User: What surface does this binder cover on its target, a GNAT family acetyltransferase from Iodobacter?
Target sequence: MNENTVHIVEAILADAQIIHKMQLESFKDLLGRYQDFELSPGAEPIDRFIARMTQANSTYFLIYFGTVLAGAIRIQKNIKEEVCRISPVFILPEYRNKGISQKVFEIIERKYKPRNGWQLDTILEEAGNCYLYEKLGYKKTGKIDFIKDGMHIVRYQKNA
Starting binder: NSGETPEERAERRRMAREMLEVIQKMLKAVDKLKEESGGENAEALDKIEKALIKMVLELHKQD

Computed backbone of the complex, before any changes:
Amino acid sequence: MNENTVHIVEAILADAQIIHKMQLESFKDLLGRYQDFELSPGAEPIDRFIARMTQANSTYFLIYFGTVLAGAIRIQKNIKEEVCRISPVFILPEYRNKGISQKVFEIIERKYKPRNGWQLDTILEEAGNCYLYEKLGYKKTGKIDFIKDGMHIVRYQKNA
Amino acid sequence: NSGETPEERAERRRMAREMLEVIQKMLKAVDKLKEESGGENAEALDKIEKALIKMVLELHKQD
């Protein structure tokens, strides 16, 4: 690996199997911890994944770290509300803690520039992930969904 | 086996990729129609979506 650059490439349907495999691997530990089998990206069937990947105004990007495929990110545009939603973003375990997510967020924020900013949802109890989003300029909206004892989903917003 | 050459295999994979690109456009169009119709024809659109996804899964098996 002679490059430490981060770049994204728009995914196509031929990429569906590899993105799905990376998604299952990337959320495996969280699925084991929270056992949220009905909600976790780590438990999503391939047919539901394809349906989500091909929604109107939905775009997946492959995330590369140098020449290595390191993860993916999905952007959903809400045309009416002029807001973009990230759902999901993931980096394979072996490529975490290298600043890749920070670089990806910089890239997509310059690319889309939605008038009313960005939204994402994450597990409240995963303090490291919450810290990452707060460092990137996201703030909790106050929307919190109870899933089960010890697991809540919080919504973050970053204004334009 | 079928006697498929490496070049014939590459062409089959290229054709499958092109078919997947068309199917992707069709799936996005179906999703847009579901939003615009306000639920009208939802049953028919769901059946079309499921059939297209089944085709995607079959094409991936050939890869």

Expert: The minibinder lays two helices across a largely nonpolar patch formed by two target helices and a neighbouring loop. Its first helix runs from target Leu13 and Ala14 past Thr54 to the loop at Gln55 and Ala56. Its second covers target Ile46, Asp47, Ile50 and Ala51 and reaches Gln17. All structures and binding outcomes here are computed predictions, and none has been measured. Each design is compared with the reference, the best design up to that point.

User: Is the Q24E+D31S+V56T variant a stronger binder?

Expert: Yes, it is predicted to be stronger, and it becomes the reference. On the binder's first helix, Glu24 keeps the glutamine's hydrogen bond to the backbone of target Leu13 and adds contact with Ile12. Ser31, like the aspartate, sits against target Gln55 and Ala56 and bonds to the Ala56 backbone. On the second helix, Thr56 meets target Leu13 and Ile50 as valine does. Binder Lys28 loses its bond to the target Gln55 backbone. The contacts change little, and no single edit can take the credit.

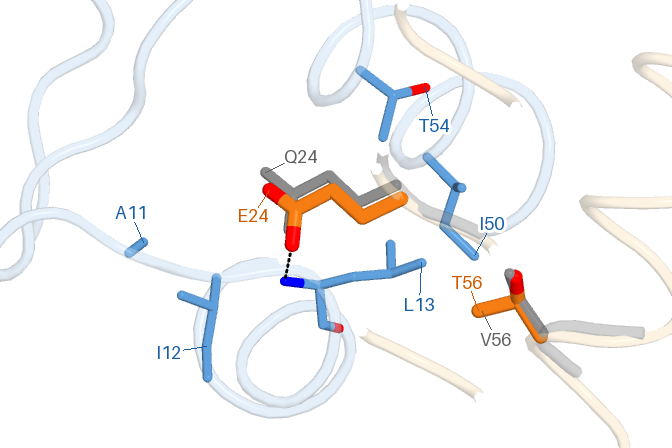
Q24E and V56T near target Ile12, Leu13 and Ile50, with old side chains gray, new ones orange and target residues blue. Dashes in these pictures mark polar contacts in a single prediction; the text follows the consensus of the predictions, so the two can differ.

User: Rate E24D+S31Q+E35R as positive, negative, or null for affinity.

Expert: Negative, most likely, and by a lot. The prediction gives no reliable bound arrangement, so the new contacts are unknown. Aspartate may be too short to reach the target Leu13 backbone, and glutamine may crowd the loop where Ser31 fits. Binder Glu35 only grazes target Ala56 and Asn57 in the reference. Any of these edits could be responsible.

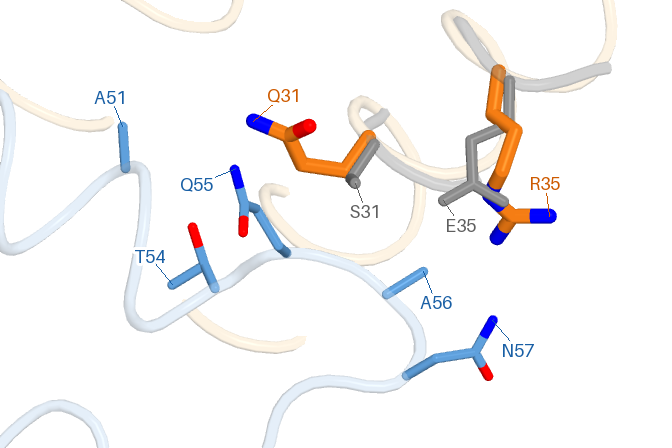
S31Q and E35R beside target Thr54, Gln55, Ala56 and Asn57.

User: I'd welcome your opinion on whether E24I pushes the affinity up or down.

Expert: Down, by the prediction. Binder Ile24 still touches target Leu13 and trades Ile12 for Thr54, but its hydrocarbon side chain cannot hydrogen-bond to the Leu13 backbone. Binder Lys28 regains its bond to target Gln55, which evidently does not compensate. This suggests that position 24 benefits from a polar tip.

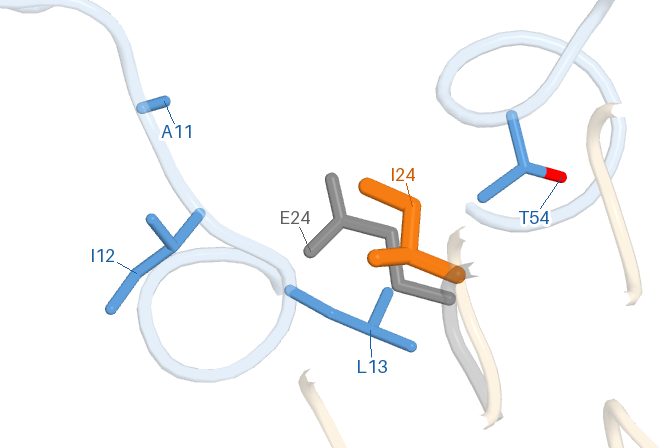
E24I with target Ile12, Leu13 and Thr54.

User: In which direction does E24K+L27S+H60N push binding?

Expert: Downward, in the model. Binder Lys24 bonds to the backbone of target Ala11 instead of Leu13. Ser27 still touches target Thr54, with much less nonpolar surface than leucine offers. On the second helix, Asn60 keeps the histidine's bond to the target Leu13 backbone but loses Gln17. Binder Arg17, Glu21 and Lys28 pick up contacts with target Ala14, Ile12 and Gln55 respectively, so added contacts alone are no guarantee. Thinner packing may be the cost.

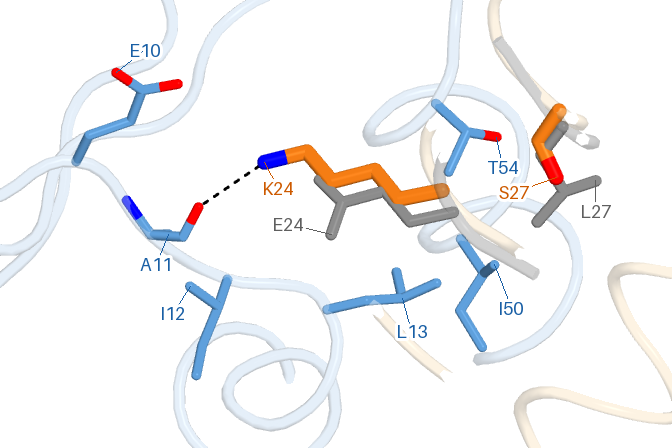
E24K and L27S near target Ala11, Leu13 and Thr54.

User: How should I53F be ranked against the reference in binding the target?

Expert: Far below it, as computed. Ile53, on the binder's second helix, nestles against target Asp47, Ile50 and Ala51. Phenylalanine keeps the latter two and loses Asp47. Binder Leu57 also comes off target Ile50, and Ser31 no longer rests against target Ala56. The rigid ring probably fits this helix surface poorly and shifts the binder.

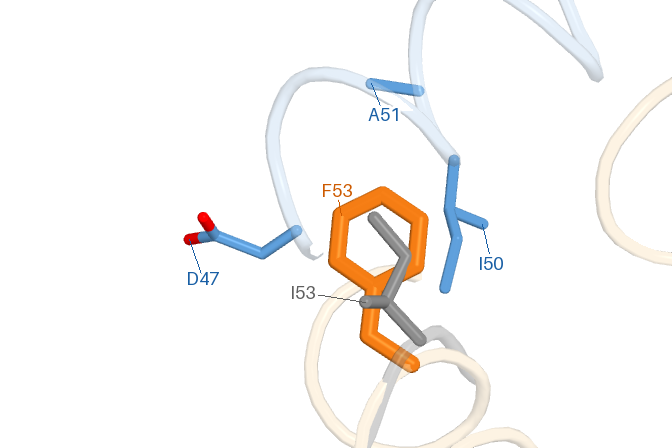
I53F against target Asp47, Ile50 and Ala51.

User: Does K28Y+E35D make a stronger binder?

Expert: No, it is predicted to be weaker. Binder Lys28 lies against target Thr54, whereas tyrosine merely brushes Thr54, Gln55 and Ala56. Binder Asp35 keeps a faint contact with Ala56 and loses the one with Asn57. A flexible chain may follow this loop better than a ring, though the effect of position 35 cannot be separated out.

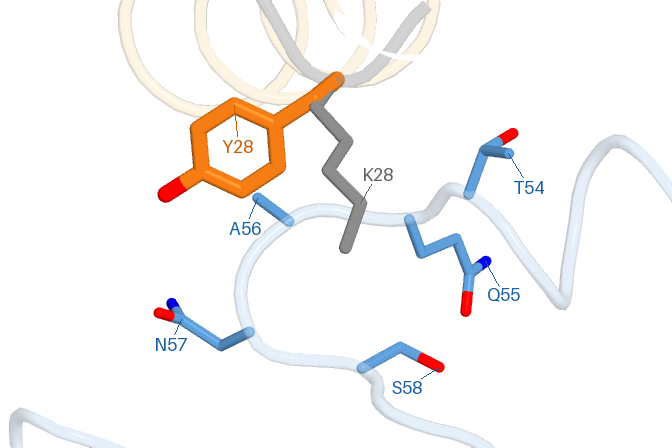
K28Y beside target Thr54, Gln55 and Ala56.

User: Is L27F+I53K positive, negative, or null for affinity?

Expert: Most likely strongly negative, and the model cannot place the binder with confidence. In the reference, binder Leu27 covers target Thr54 and Ile53 covers Ile50 and its neighbours. Phenylalanine adds bulk, while lysine brings a charge to a mostly nonpolar contact, even with target Asp47 nearby. Either could spoil the fit.

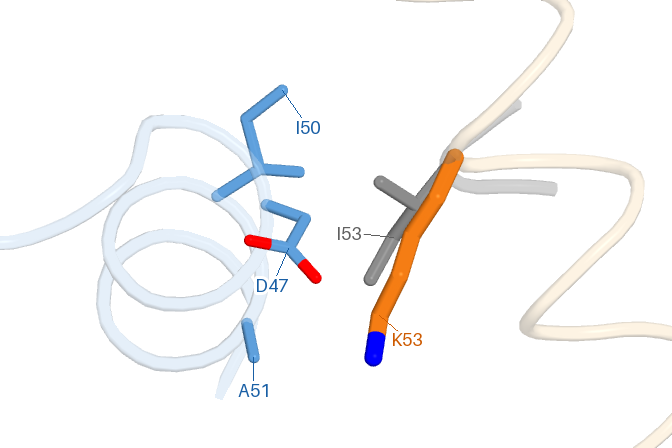
I53K with target Asp47, Ile50 and Ala51.

User: Would you say L20E+L27Y+S31T pushes affinity up or down?

Expert: Sharply down is the prediction, with no trustworthy complex to inspect. Glutamate puts a charge where binder Leu20 meets nonpolar target Leu13 and Ala14. Tyrosine enlarges the residue facing target Thr54, and threonine adds a methyl group beside the target loop. These are plausible penalties, but their shares are unknown.

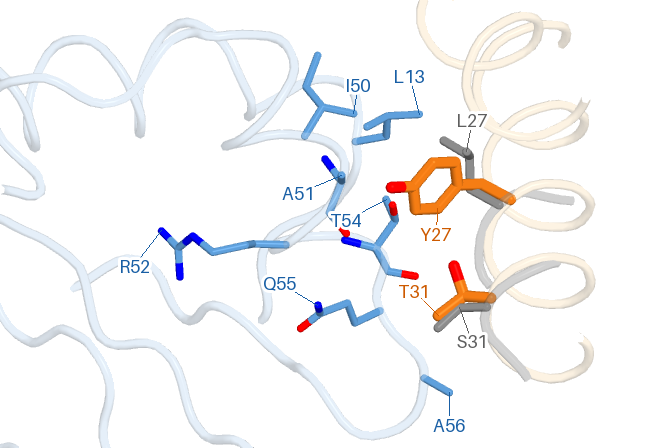
L27Y and S31T, laid onto the earlier design's pose, near target Thr54, Gln55 and Ala56.

User: Which way does E18K+N41F+I48M push binding?

Expert: Nowhere; predicted binding stays about where it is. These positions lie in the binder's first helix, connecting loop and second helix, respectively. None makes a lasting target contact before or after, which probably explains why even a charge reversal passes unnoticed.

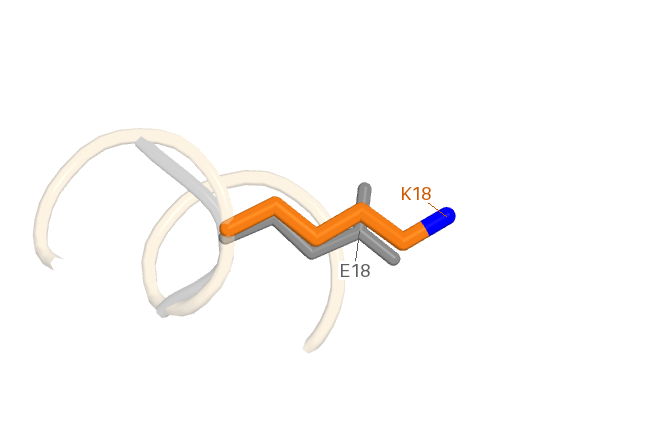
E18K, with no target residue close enough to be drawn.

User: Where does K32R rank against the reference?

Expert: About level with it, in the prediction. Both side chains are long and positive, and both just skim target Ala56 from the binder's first helix. The reference stays as it is.

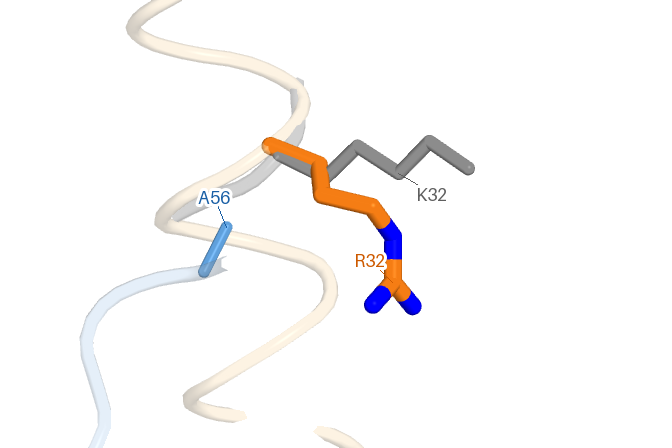
K32R near target Ala56.

User: Is the I23V variant a stronger binder?

Expert: Yes, the model expects it to be, and Val23 is carried forward. This residue on the binder's first helix touches target Leu13 before and after. Valine is one carbon smaller and may let the helix settle more comfortably, but the contacts themselves do not explain the gain.

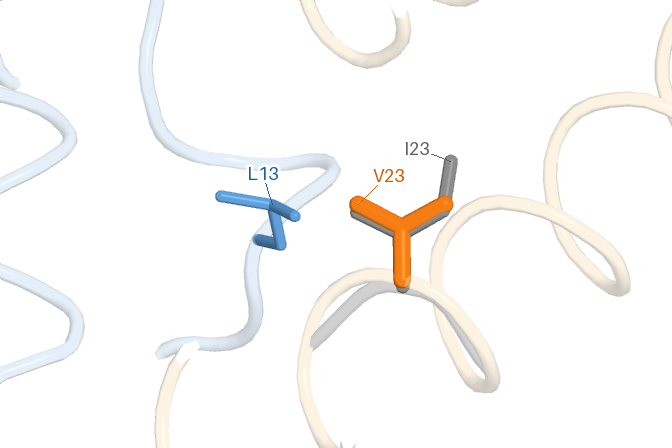
I23V next to target Leu13.

User: How would you rate L20V for affinity: positive, negative, or null?

Expert: Strongly negative, as modelled. Binder Val20 still touches target Leu13 and Ala14, but binder Val23 loses its contact with Leu13. Valine is shorter than leucine and branches closer to the backbone, so it probably disturbs how this turn of helix sits. Staying nonpolar appears insufficient here.

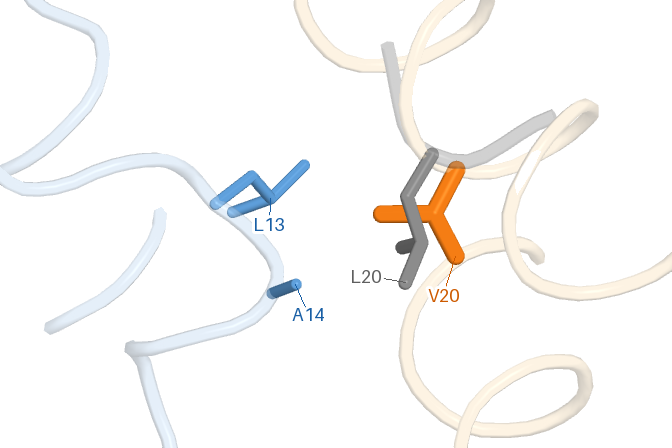
L20V against target Leu13 and Ala14.

User: And does L20T+K28W move affinity up or down?

Expert: Far down, by the prediction. Binder Thr20 keeps target Leu13 but loses Ala14, and Val23 again parts from Leu13. Binder Trp28 leans on target Ala56 instead of Thr54. Threonine is shaped like valine, so the problem at position 20 may be recurring, though tryptophan could contribute too.

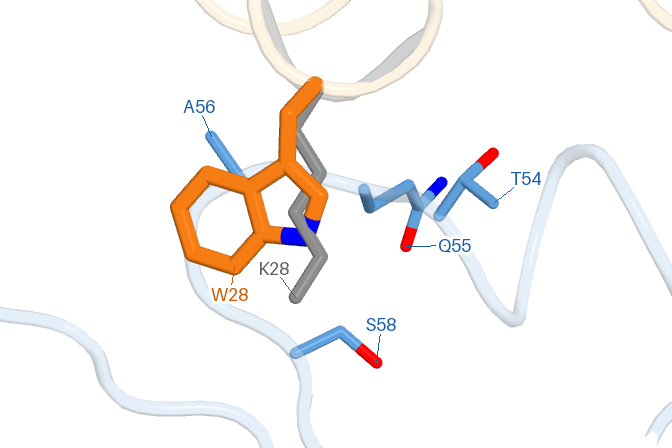
K28W beside target Thr54, Gln55, Ala56 and Ser58.

User: In which direction does K28R+H60F push binding?

Expert: Upward, as computed, and both edits join the reference. Binder Arg28 keeps the contact with target Thr54 and hydrogen-bonds to the backbones of Met53, Gln55 and Ser58. Its broad guanidinium group is well suited to donating to several carbonyls at once. Binder Phe60 gives up the histidine's bond to target Leu13, keeps Gln17, and adds nonpolar contact with Ala16 and Ile50. Binder Glu24 loses touch with target Ile12. Either edit, or both, could supply the gain.

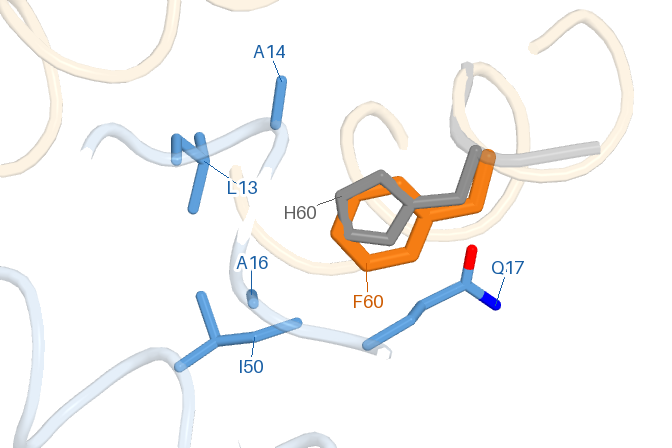
H60F among target Leu13, Ala16, Gln17 and Ile50.

User: How should A10E+E40L be ranked against the reference?

Expert: Roughly level, the prediction says, so neither edit is kept. Position 10 in the binder's first helix and position 40 in its loop have no persistent target contact with either side chain. Adding or removing a charge there seems to matter little.

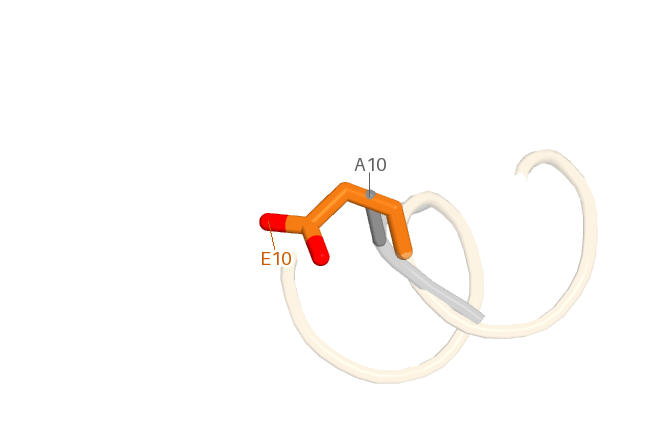
A10E, with no target residue near enough to be shown.

User: Is I53M+T56V+F60P a stronger binder?

Expert: No, it is predicted to be much weaker. Binder Met53 retains target Asp47, Ile50 and Ala51, and Val56 retains Leu13 and Ile50. Pro60, however, loses the phenylalanine's hold on target Ala16, Gln17 and Ile50. Binder Leu57 also leaves Ile50, and Ser31 no longer rests on target Ala56. Proline removes the ring and tends to disrupt helices, making it the likeliest cause, though it is not tried alone.

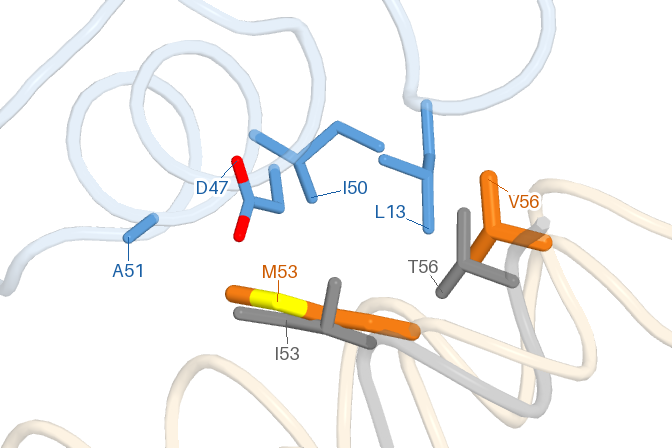
I53M and T56V with target Leu13, Asp47, Ile50 and Ala51.

User: Which design is best overall?

Expert: The one carrying I23V+Q24E+K28R+D31S+V56T+H60F. It is predicted to bind far better than the starting design, with a confidently modelled interface.
Final binder: NSGETPEERAERRRMAREMLEVVEKMLRAVSKLKEESGGENAEALDKIEKALIKMTLELFKQD

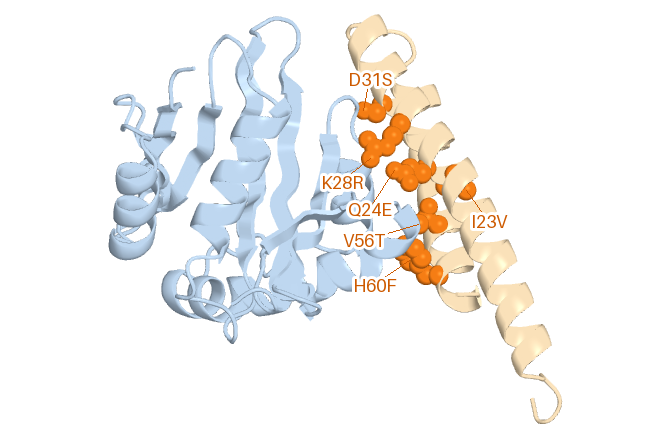
The whole final complex, with the target pale blue, the binder pale orange and side chains that differ from the start as orange spheres.

User: So what does this target want from a binder?

Expert: The predictions favor closely fitted nonpolar side chains around target Leu13 and Ile50, along with hydrogen bonds to exposed backbone. On the binder's first helix, that means Leu20 over target Leu13 and Ala14, a compact valine at 23, and Leu27 against Thr54. On the second, Ile53 and Leu57 cover the helix bearing target Ile50, Thr56 sits between Leu13 and Ile50, and Phe60 reaches Ala16, Gln17 and Ile50.

For backbone bonds, they favor a long polar residue such as binder Glu24 at target Leu13, Arg28 at Met53, Gln55 and Ser58, and a small Ser31 at Ala56. The choices at 24, 28, 31, 56 and 60 enter in combinations, so their individual worth is less certain.

The clearest edits to avoid are those giving valine at binder position 20, isoleucine at 24 or phenylalanine at 53. Designs with rings at 27 or 28, a charge at 20 or 53, or proline at 60 also fare worse in the predictions, always alongside other edits. Changes away from the interface make little predicted difference.